# Side-chain swaps in a minibinder against a DUF218 domain

Target, a DUF218 domain from Legionellaceae: MENIILILGSYNNDHGELSHIAISRLMKGISDYKEHINSKILITGGCGDHFNRTDKPHTFYAKRFLMENKISRDDILGEVESTYTLEDALLAKEVIDKHSPEKIIIVTSDFHMSRVQFIFNSIFNNYQLQYSAATTCVSTEEYNVILSQEEKKLEAIKQKIKGYPNGIPCY

Starting binder: MSRKERRERRKERLKKIISRYLKNNFDPELVKEFFEFFDAIFEESSDGDDDDELDEEIILLLNELQKIKKEKKKKKK

This is the structural model for those sequences.
Amino acid sequence: MENIILILGSYNNDHGELSHIAISRLMKGISDYKEHINSKILITGGCGDHFNRTDKPHTFYAKRFLMENKISRDDILGEVESTYTLEDALLAKEVIDKHSPEKIIIVTSDFHMSRVQFIFNSIFNNYQLQYSAATTCVSTEEYNVILSQEEKKLEAIKQKIKGYPNGIPCY
Amino acid sequence: MSRKERRERRKERLKKIISRYLKNNFDPELVKEFFEFFDAIFEESSDGDDDDELDEEIILLLNELQKIKKEKKKKKK
């Protein structure tokens, strides 16, 4: 296979209904899949109180959405039951390493992209990466709040680490 | 479940997952060193930290290990 489309999981409610954010990521991933011949889809998201309180993984609902949108089950490479973004990267890498794709297209929301790139550039440093941003359809005011919160978190961590003289504490 | 308990469960889960990655990418001495700092990260973090900040702290630690690996490779050619 030439490409793996890695669609990062988001939220579903207690009835298993995908959030607006989850649907936007899946639709962007379907678009990327259609634009790249010989591509397969990998989806992420398990269970956790912060995103999916049902007894089925988020990937169950995401996979159903993909199949309802005419993606063959044979083109869905797998499901990764992650609970945080670092787990997305680590667990997806275990699957992706078995296939050795030429390129990985990582799909996430526009507001989440800076954090995703920071994590995935490090974990997938041996792969050709392309980042694909799903547009978040919320009010401009809601979007700016979300984006500001994401940027603040990353900057705070960078400042915290500047306090280490050699990057990692030496005892 | 308390915040402290969720954090400990997250630490243990992540420790298992990241261990497989580390063993495939770093020699045993670097893996041991990683986990010494990994434990310190979870001990030093305040209870008020967002769970997302832990991911970034771990990535910064991994990046430093990758620098050390590169430097060792250059010396031993």

All structures and effects on binding described here were computed, and none was measured by experiment.

Variant 1. Glutamate 56 to alanine changed a residue in the binder's third helix that formed a salt bridge with target Arg115 and lay against Phe118 and Ile157. Introducing this swap left predicted affinity about level, and the starting design remained the incumbent. Ala56 retained only the Ile157 contact. Binder Glu53 gained contacts with target Ala156 and Lys160, which may have offset the loss, while binder Asp50 lost its salt bridge to Lys153.

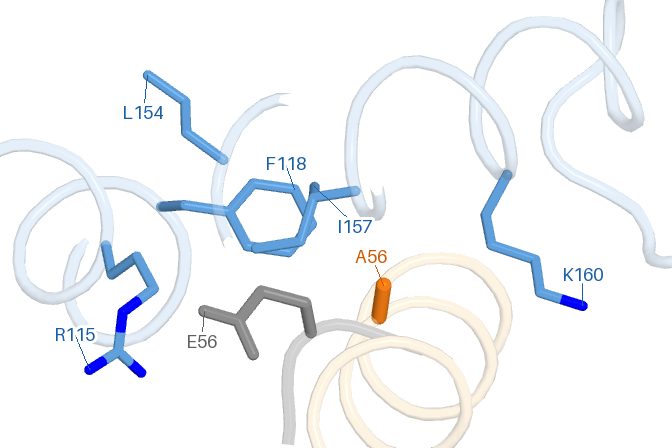
Glutamate 56 to alanine, with the old side chain in gray, the new one in orange, and target Arg115, Phe118, Leu154, Ile157 and Lys160 in blue. Dashes in these pictures mark polar contacts in a single prediction; only those that persist from model to model count as bonds in the text.

Variant 2. Glutamine 66 to phenylalanine replaced a third-helix residue that was hydrogen-bonded to the backbone of target Ser122. Computed against the incumbent, the effect on binding was negative, and the swap was discarded. Phe66 only grazed target Ser122 and Asn125. The ring probably gave up a polar contact without finding a hydrophobic surface in return.

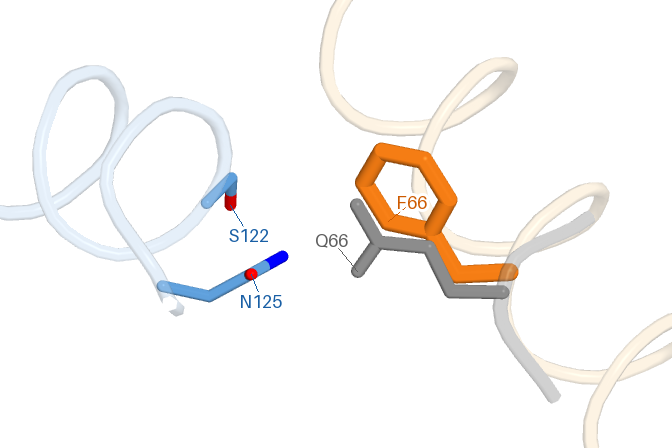
Glutamine 66 to phenylalanine, with target Ser122 and Asn125.

Variant 3. Leucine 62 to lysine altered a third-helix residue in marginal contact with target Ser122 and Ile123. The variant was predicted to bind less well and was dropped. Lys62 did form a hydrogen bond to Ser122, but this may not have repaid the cost of placing a charge near the nonpolar Ile123, or of losing leucine's support for the binder's own fold.

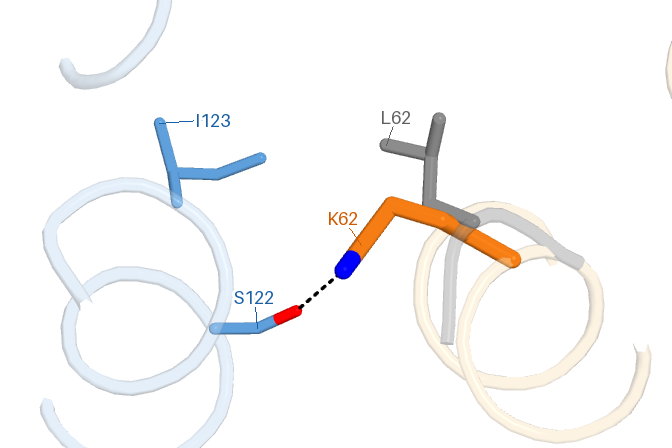
Leucine 62 to lysine, with target Ser122 and Ile123.

Variant 4. Glutamate 64 to glutamine was paired with lysine 77 to glutamine. Glu64, in the third helix, rested against target loop residues Gly167 and Ile168, while the C-terminal Lys77 had no lasting contact. Predicted binding went down, and neither swap was kept. Gln64 only brushed target Pro169 and Cys170, and Gln77 stayed free. Looser contact with the loop may have contributed, but the two swaps could not be separated.

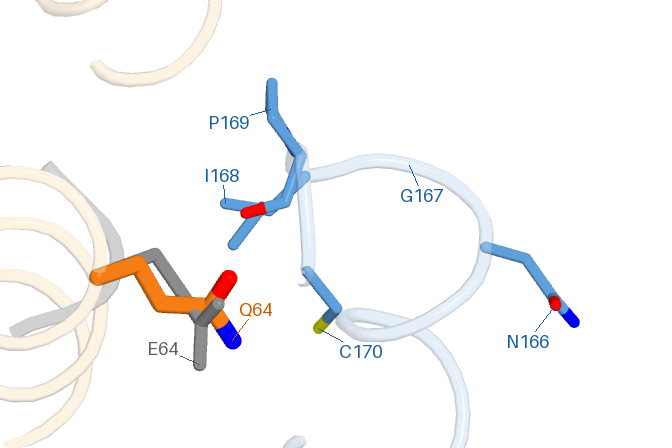
Glutamate 64 to glutamine, with target residues Asn166 to Cys170.

Variant 5. Isoleucine 59 to valine shortened a third-helix side chain that sat among target Leu86, Phe118, Ile119, Ser122 and Ile123. Introducing valine raised predicted affinity, and this design became the incumbent. Val59 retained contact with Phe118 and Ile119 alone. The contacts did not explain the gain, although a smaller hydrophobic group may have let the helix settle more easily into a crowded site.

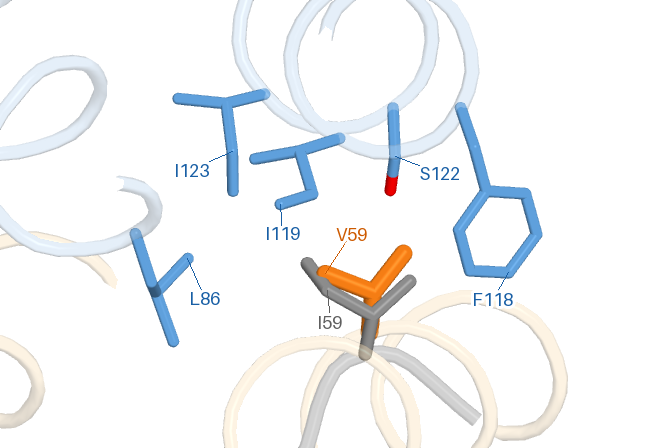
Isoleucine 59 to valine, with target Leu86, Phe118, Ile119, Ser122 and Ile123.

Variant 6. Aspartate 55 to valine replaced a third-helix residue that hydrogen-bonded to the backbone of target Thr85 and Leu86 and also leaned against Leu86. The computed effect on binding was strongly negative, and the swap was rejected. Val55 still touched Leu86, but the hydrogen bonds were gone, as was one from the backbone of binder Asp52 to target Arg115. Thr85 and Leu86 begin a target helix, where free backbone NH groups favor a negatively charged acceptor. Aspartate probably capped this helix, which valine could not do.

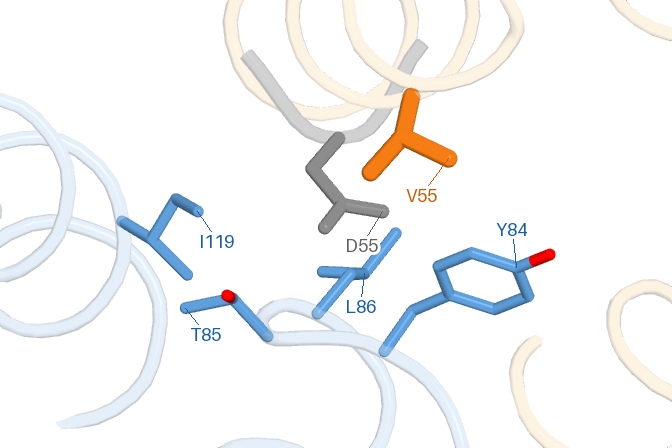
Aspartate 55 to valine, with target Tyr84, Thr85, Leu86 and Ile119.

Variant 7. Glutamate 64 to glutamine was next made alone, in the Val59 incumbent, where Glu64 had no persistent contact with the target. The variant showed neither gain nor loss in predicted binding and was not adopted. Gln64 lay against target Gly167 and Ile168, apparently to little benefit. The decline in variant 4 may therefore have reflected the swap at position 77 or the different background.

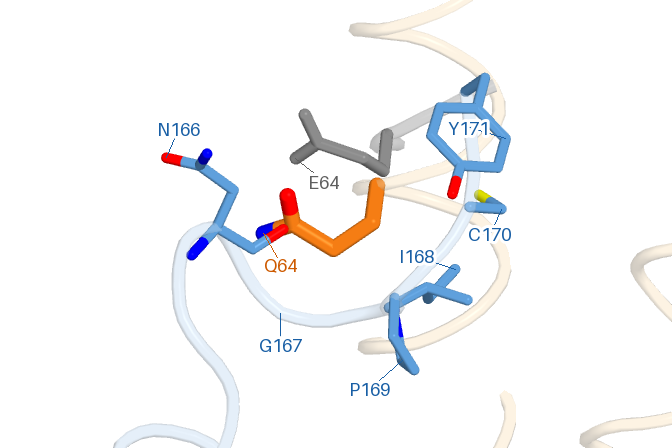
Glutamate 64 to glutamine, with target residues Asn166 to Tyr171.

Variant 8. Asparagine 24 to lysine, in the first helix, was combined with glutamate 64 to tyrosine. Neither original residue touched the target consistently. Predicted binding went up, and both swaps passed into the new incumbent. Tyr64 lay along target Asn166, Gly167 and Ile168, while Lys24 just reached target Asp97. A flat ring can cover the exposed backbone around a glycine, and lysine may have added a weak attraction to the aspartate, but neither swap could be credited alone.

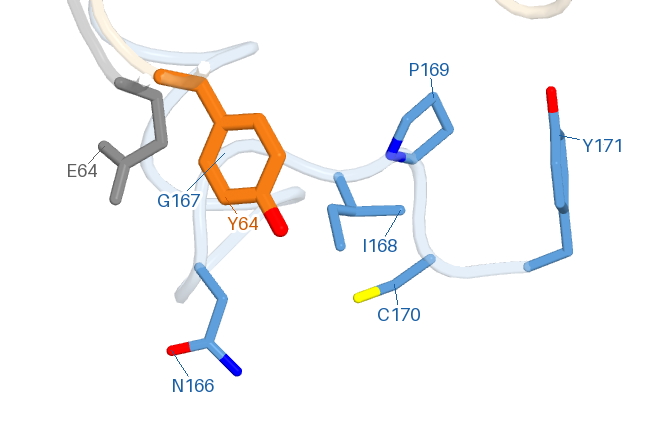
Glutamate 64 to tyrosine, with target residues Asn166 to Tyr171.

Variant 9. Glutamate 33 to methionine accompanied asparagine 63 to glutamate. Glu33, in the second helix, made no regular target contact, and Asn63, in the third, hydrogen-bonded to target Ser122. Introducing the pair maintained predicted affinity at about the same level, and the incumbent stood. Met33 did not engage the target, and Glu63 only skimmed Ser122. The lost hydrogen bond appeared dispensable, unless the other swap compensated for it.

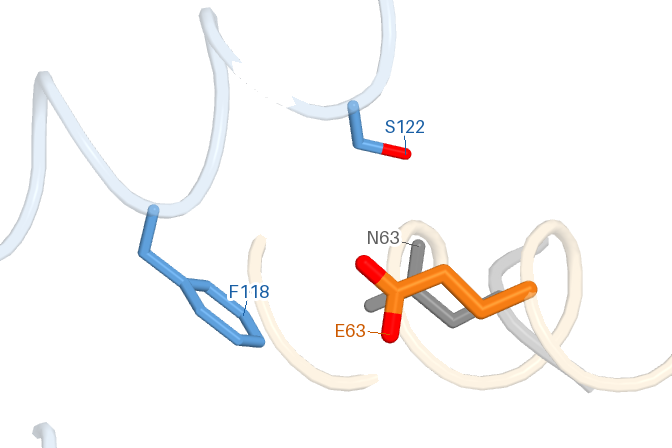
Asparagine 63 to glutamate, with target Phe118 and Ser122.

Variant 10. Phenylalanine 35 to tryptophan enlarged a second-helix residue that had no stable contact with the target. The computed effect on binding was essentially flat, so Phe35 stayed. Trp35 likewise made no contact, and binder Ile18 and Phe37 lost theirs with target Leu90 and Ile168, respectively. The larger ring was probably too distant to add binding surface.

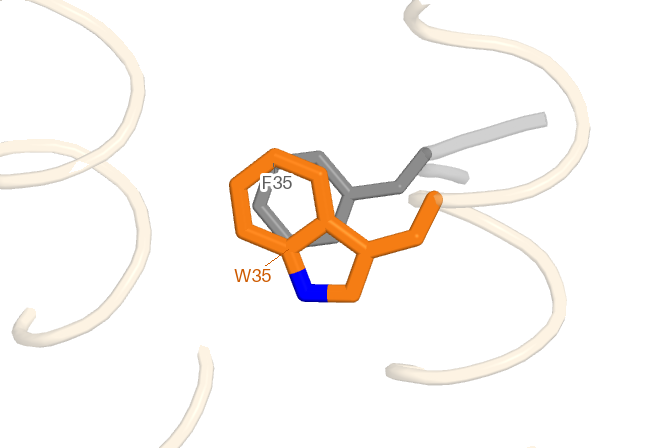
Phenylalanine 35 to tryptophan, with no target residue near enough to be drawn.

Variant 11. Arginine 20 to asparagine was made together with aspartate 50 to glutamate. Arg20, in the first helix, formed a salt bridge with target Glu94, whereas Asp50, in the loop before the third helix, no longer held any target residue. The variant was predicted to bind about as well as the incumbent and was set aside. Asn20 scarcely reached Glu94, and Glu50 remained free. The lost bridge may have been worth little, or been balanced by a new one between binder Asp52 and target Lys153.

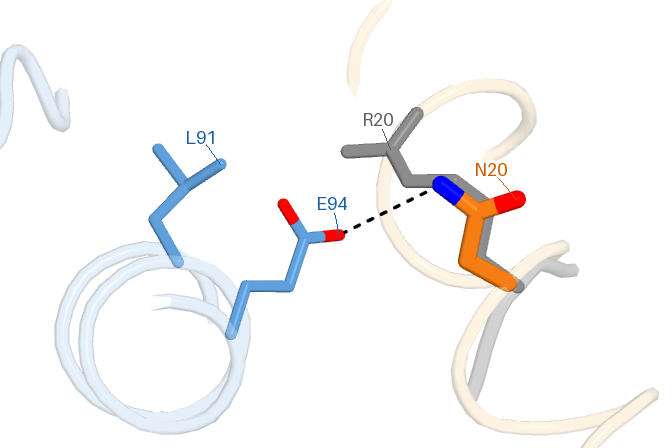
Arginine 20 to asparagine, with target Leu91 and Glu94.

Variant 12. Glutamate 44 to serine and aspartate 50 to serine removed two negative charges. Glu44, in the second helix, lightly touched target Tyr164 and Tyr171, and Asp50 had no regular partner. Predicted binding stayed put, as did the incumbent. Ser44 made no lasting contact, and Ser50 grazed target Lys153. Both positions seemed too peripheral for their charges to matter much.

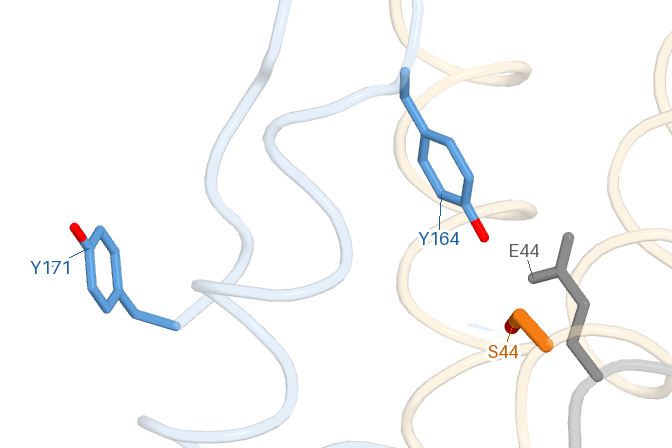
Glutamate 44 to serine, with target Tyr164 and Tyr171.

Variant 13. Aspartate 50 to glutamate was combined with glutamate 53 to proline. Asp50 was unengaged, and Glu53, near the start of the third helix, had only slight contact with target Ile157. Introducing these swaps left predicted affinity much the same, and they were not carried forward. Glu50 stayed free, Pro53 met target Tyr84, and the backbone of binder Asp52 lost its hydrogen bond to Arg115. Proline is often accommodated in the first turn of a helix, which may explain the tolerance.

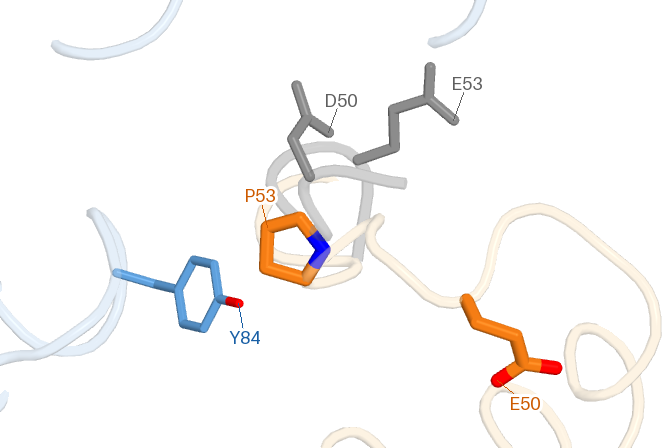
Glutamate 53 to proline and aspartate 50 to glutamate, with target Tyr84 and the old binder superimposed on the new pose.

Variant 14. Tyrosine 64 to glutamine removed the ring that lay along target Asn166, Gly167 and Ile168. Computed against the incumbent, the effect on binding was negligible, and tyrosine was retained. Gln64 touched only Gly167, so the broader contact did not appear essential. Lys24 may thus have contributed to the gain in variant 8, although it was never tested alone.

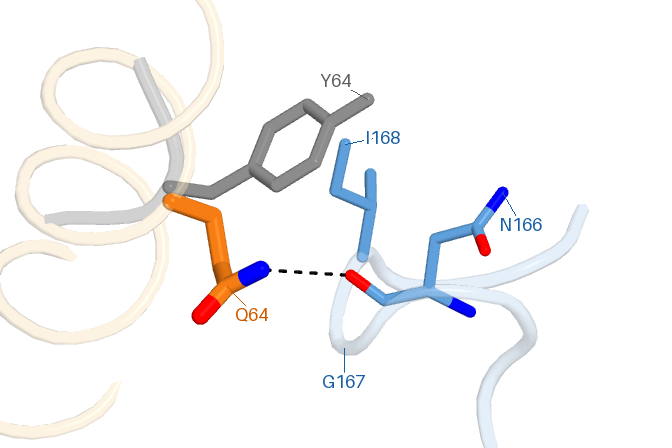
Tyrosine 64 to glutamine, with target Asn166, Gly167 and Ile168.

Variant 15. Isoleucine 18 to leucine was paired with aspartate 55 to asparagine. Ile18, in the first helix, rested against target Leu90, and Asp55 hydrogen-bonded to the backbone of target Thr85 and Leu86. The variant was predicted to bind more weakly and was dropped. Leu18 preserved the Leu90 contact. Asn55 still touched Leu86 but, like valine, lost the hydrogen bonds, and the bond from the backbone of binder Asp52 to Arg115 also disappeared. Loss of the charged helix cap was the likelier cause, though an effect of Leu18 could not be excluded.

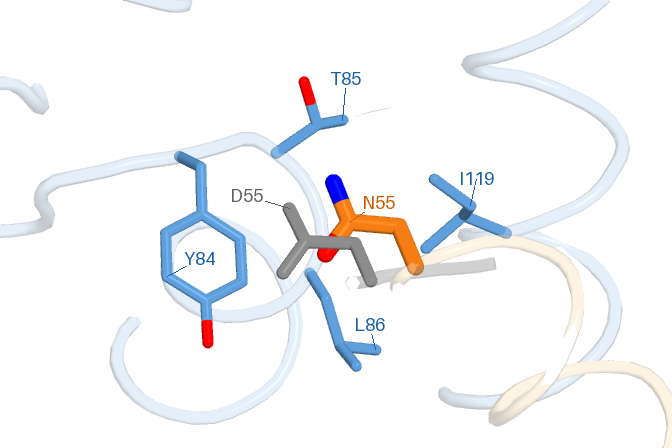
Aspartate 55 to asparagine, with target Tyr84, Thr85, Leu86 and Ile119.

The best design overall was that of variant 8, which carried Lys24, Val59 and Tyr64. It was predicted to bind better than the starting design, with a confidently modelled interface.

Final binder: MSRKERRERRKERLKKIISRYLKKNFDPELVKEFFEFFDAIFEESSDGDDDDELDEEIVLLLNYLQKIKKEKKKKKK

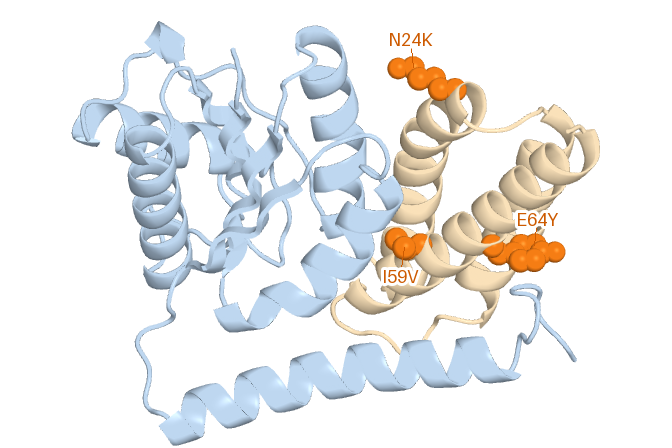
The final complex, with the target in pale blue, the binder in pale orange, and side chains that differ from the start as orange spheres.

For this target, the predictions favored above all an aspartate at binder position 55, accepting hydrogen bonds from the backbone of target Thr85 and Leu86. Beside it they favored a compact hydrophobic residue at position 59, valine over isoleucine, against target Phe118 and Ile119. Lysine at 24 and tyrosine at 64 were favored as a pair, although glutamine then served about as well at 64.

The modelled interface also rested on residues that were never varied alone. Binder Leu14, Ile17, Ile18, Tyr21 and Ile58 covered the target's hydrophobic surface around Leu86 and Leu90, Leu60 met Phe118, Ile157 and Ile161, and Phe37 met Ile168 and Pro169. Complementary charges joined binder Arg13 to target Glu87, Asp52 to Arg115, and Glu57 to Lys160. The salt bridges from binder positions 20 and 56 and the hydrogen bond from 63 appeared more expendable, and swaps at 33, 35, 44, 50 and 53 brought no clear benefit. The predictions argued against lysine in place of Leu62, phenylalanine in place of Gln66 and, most strongly, giving up the carboxylate at position 55.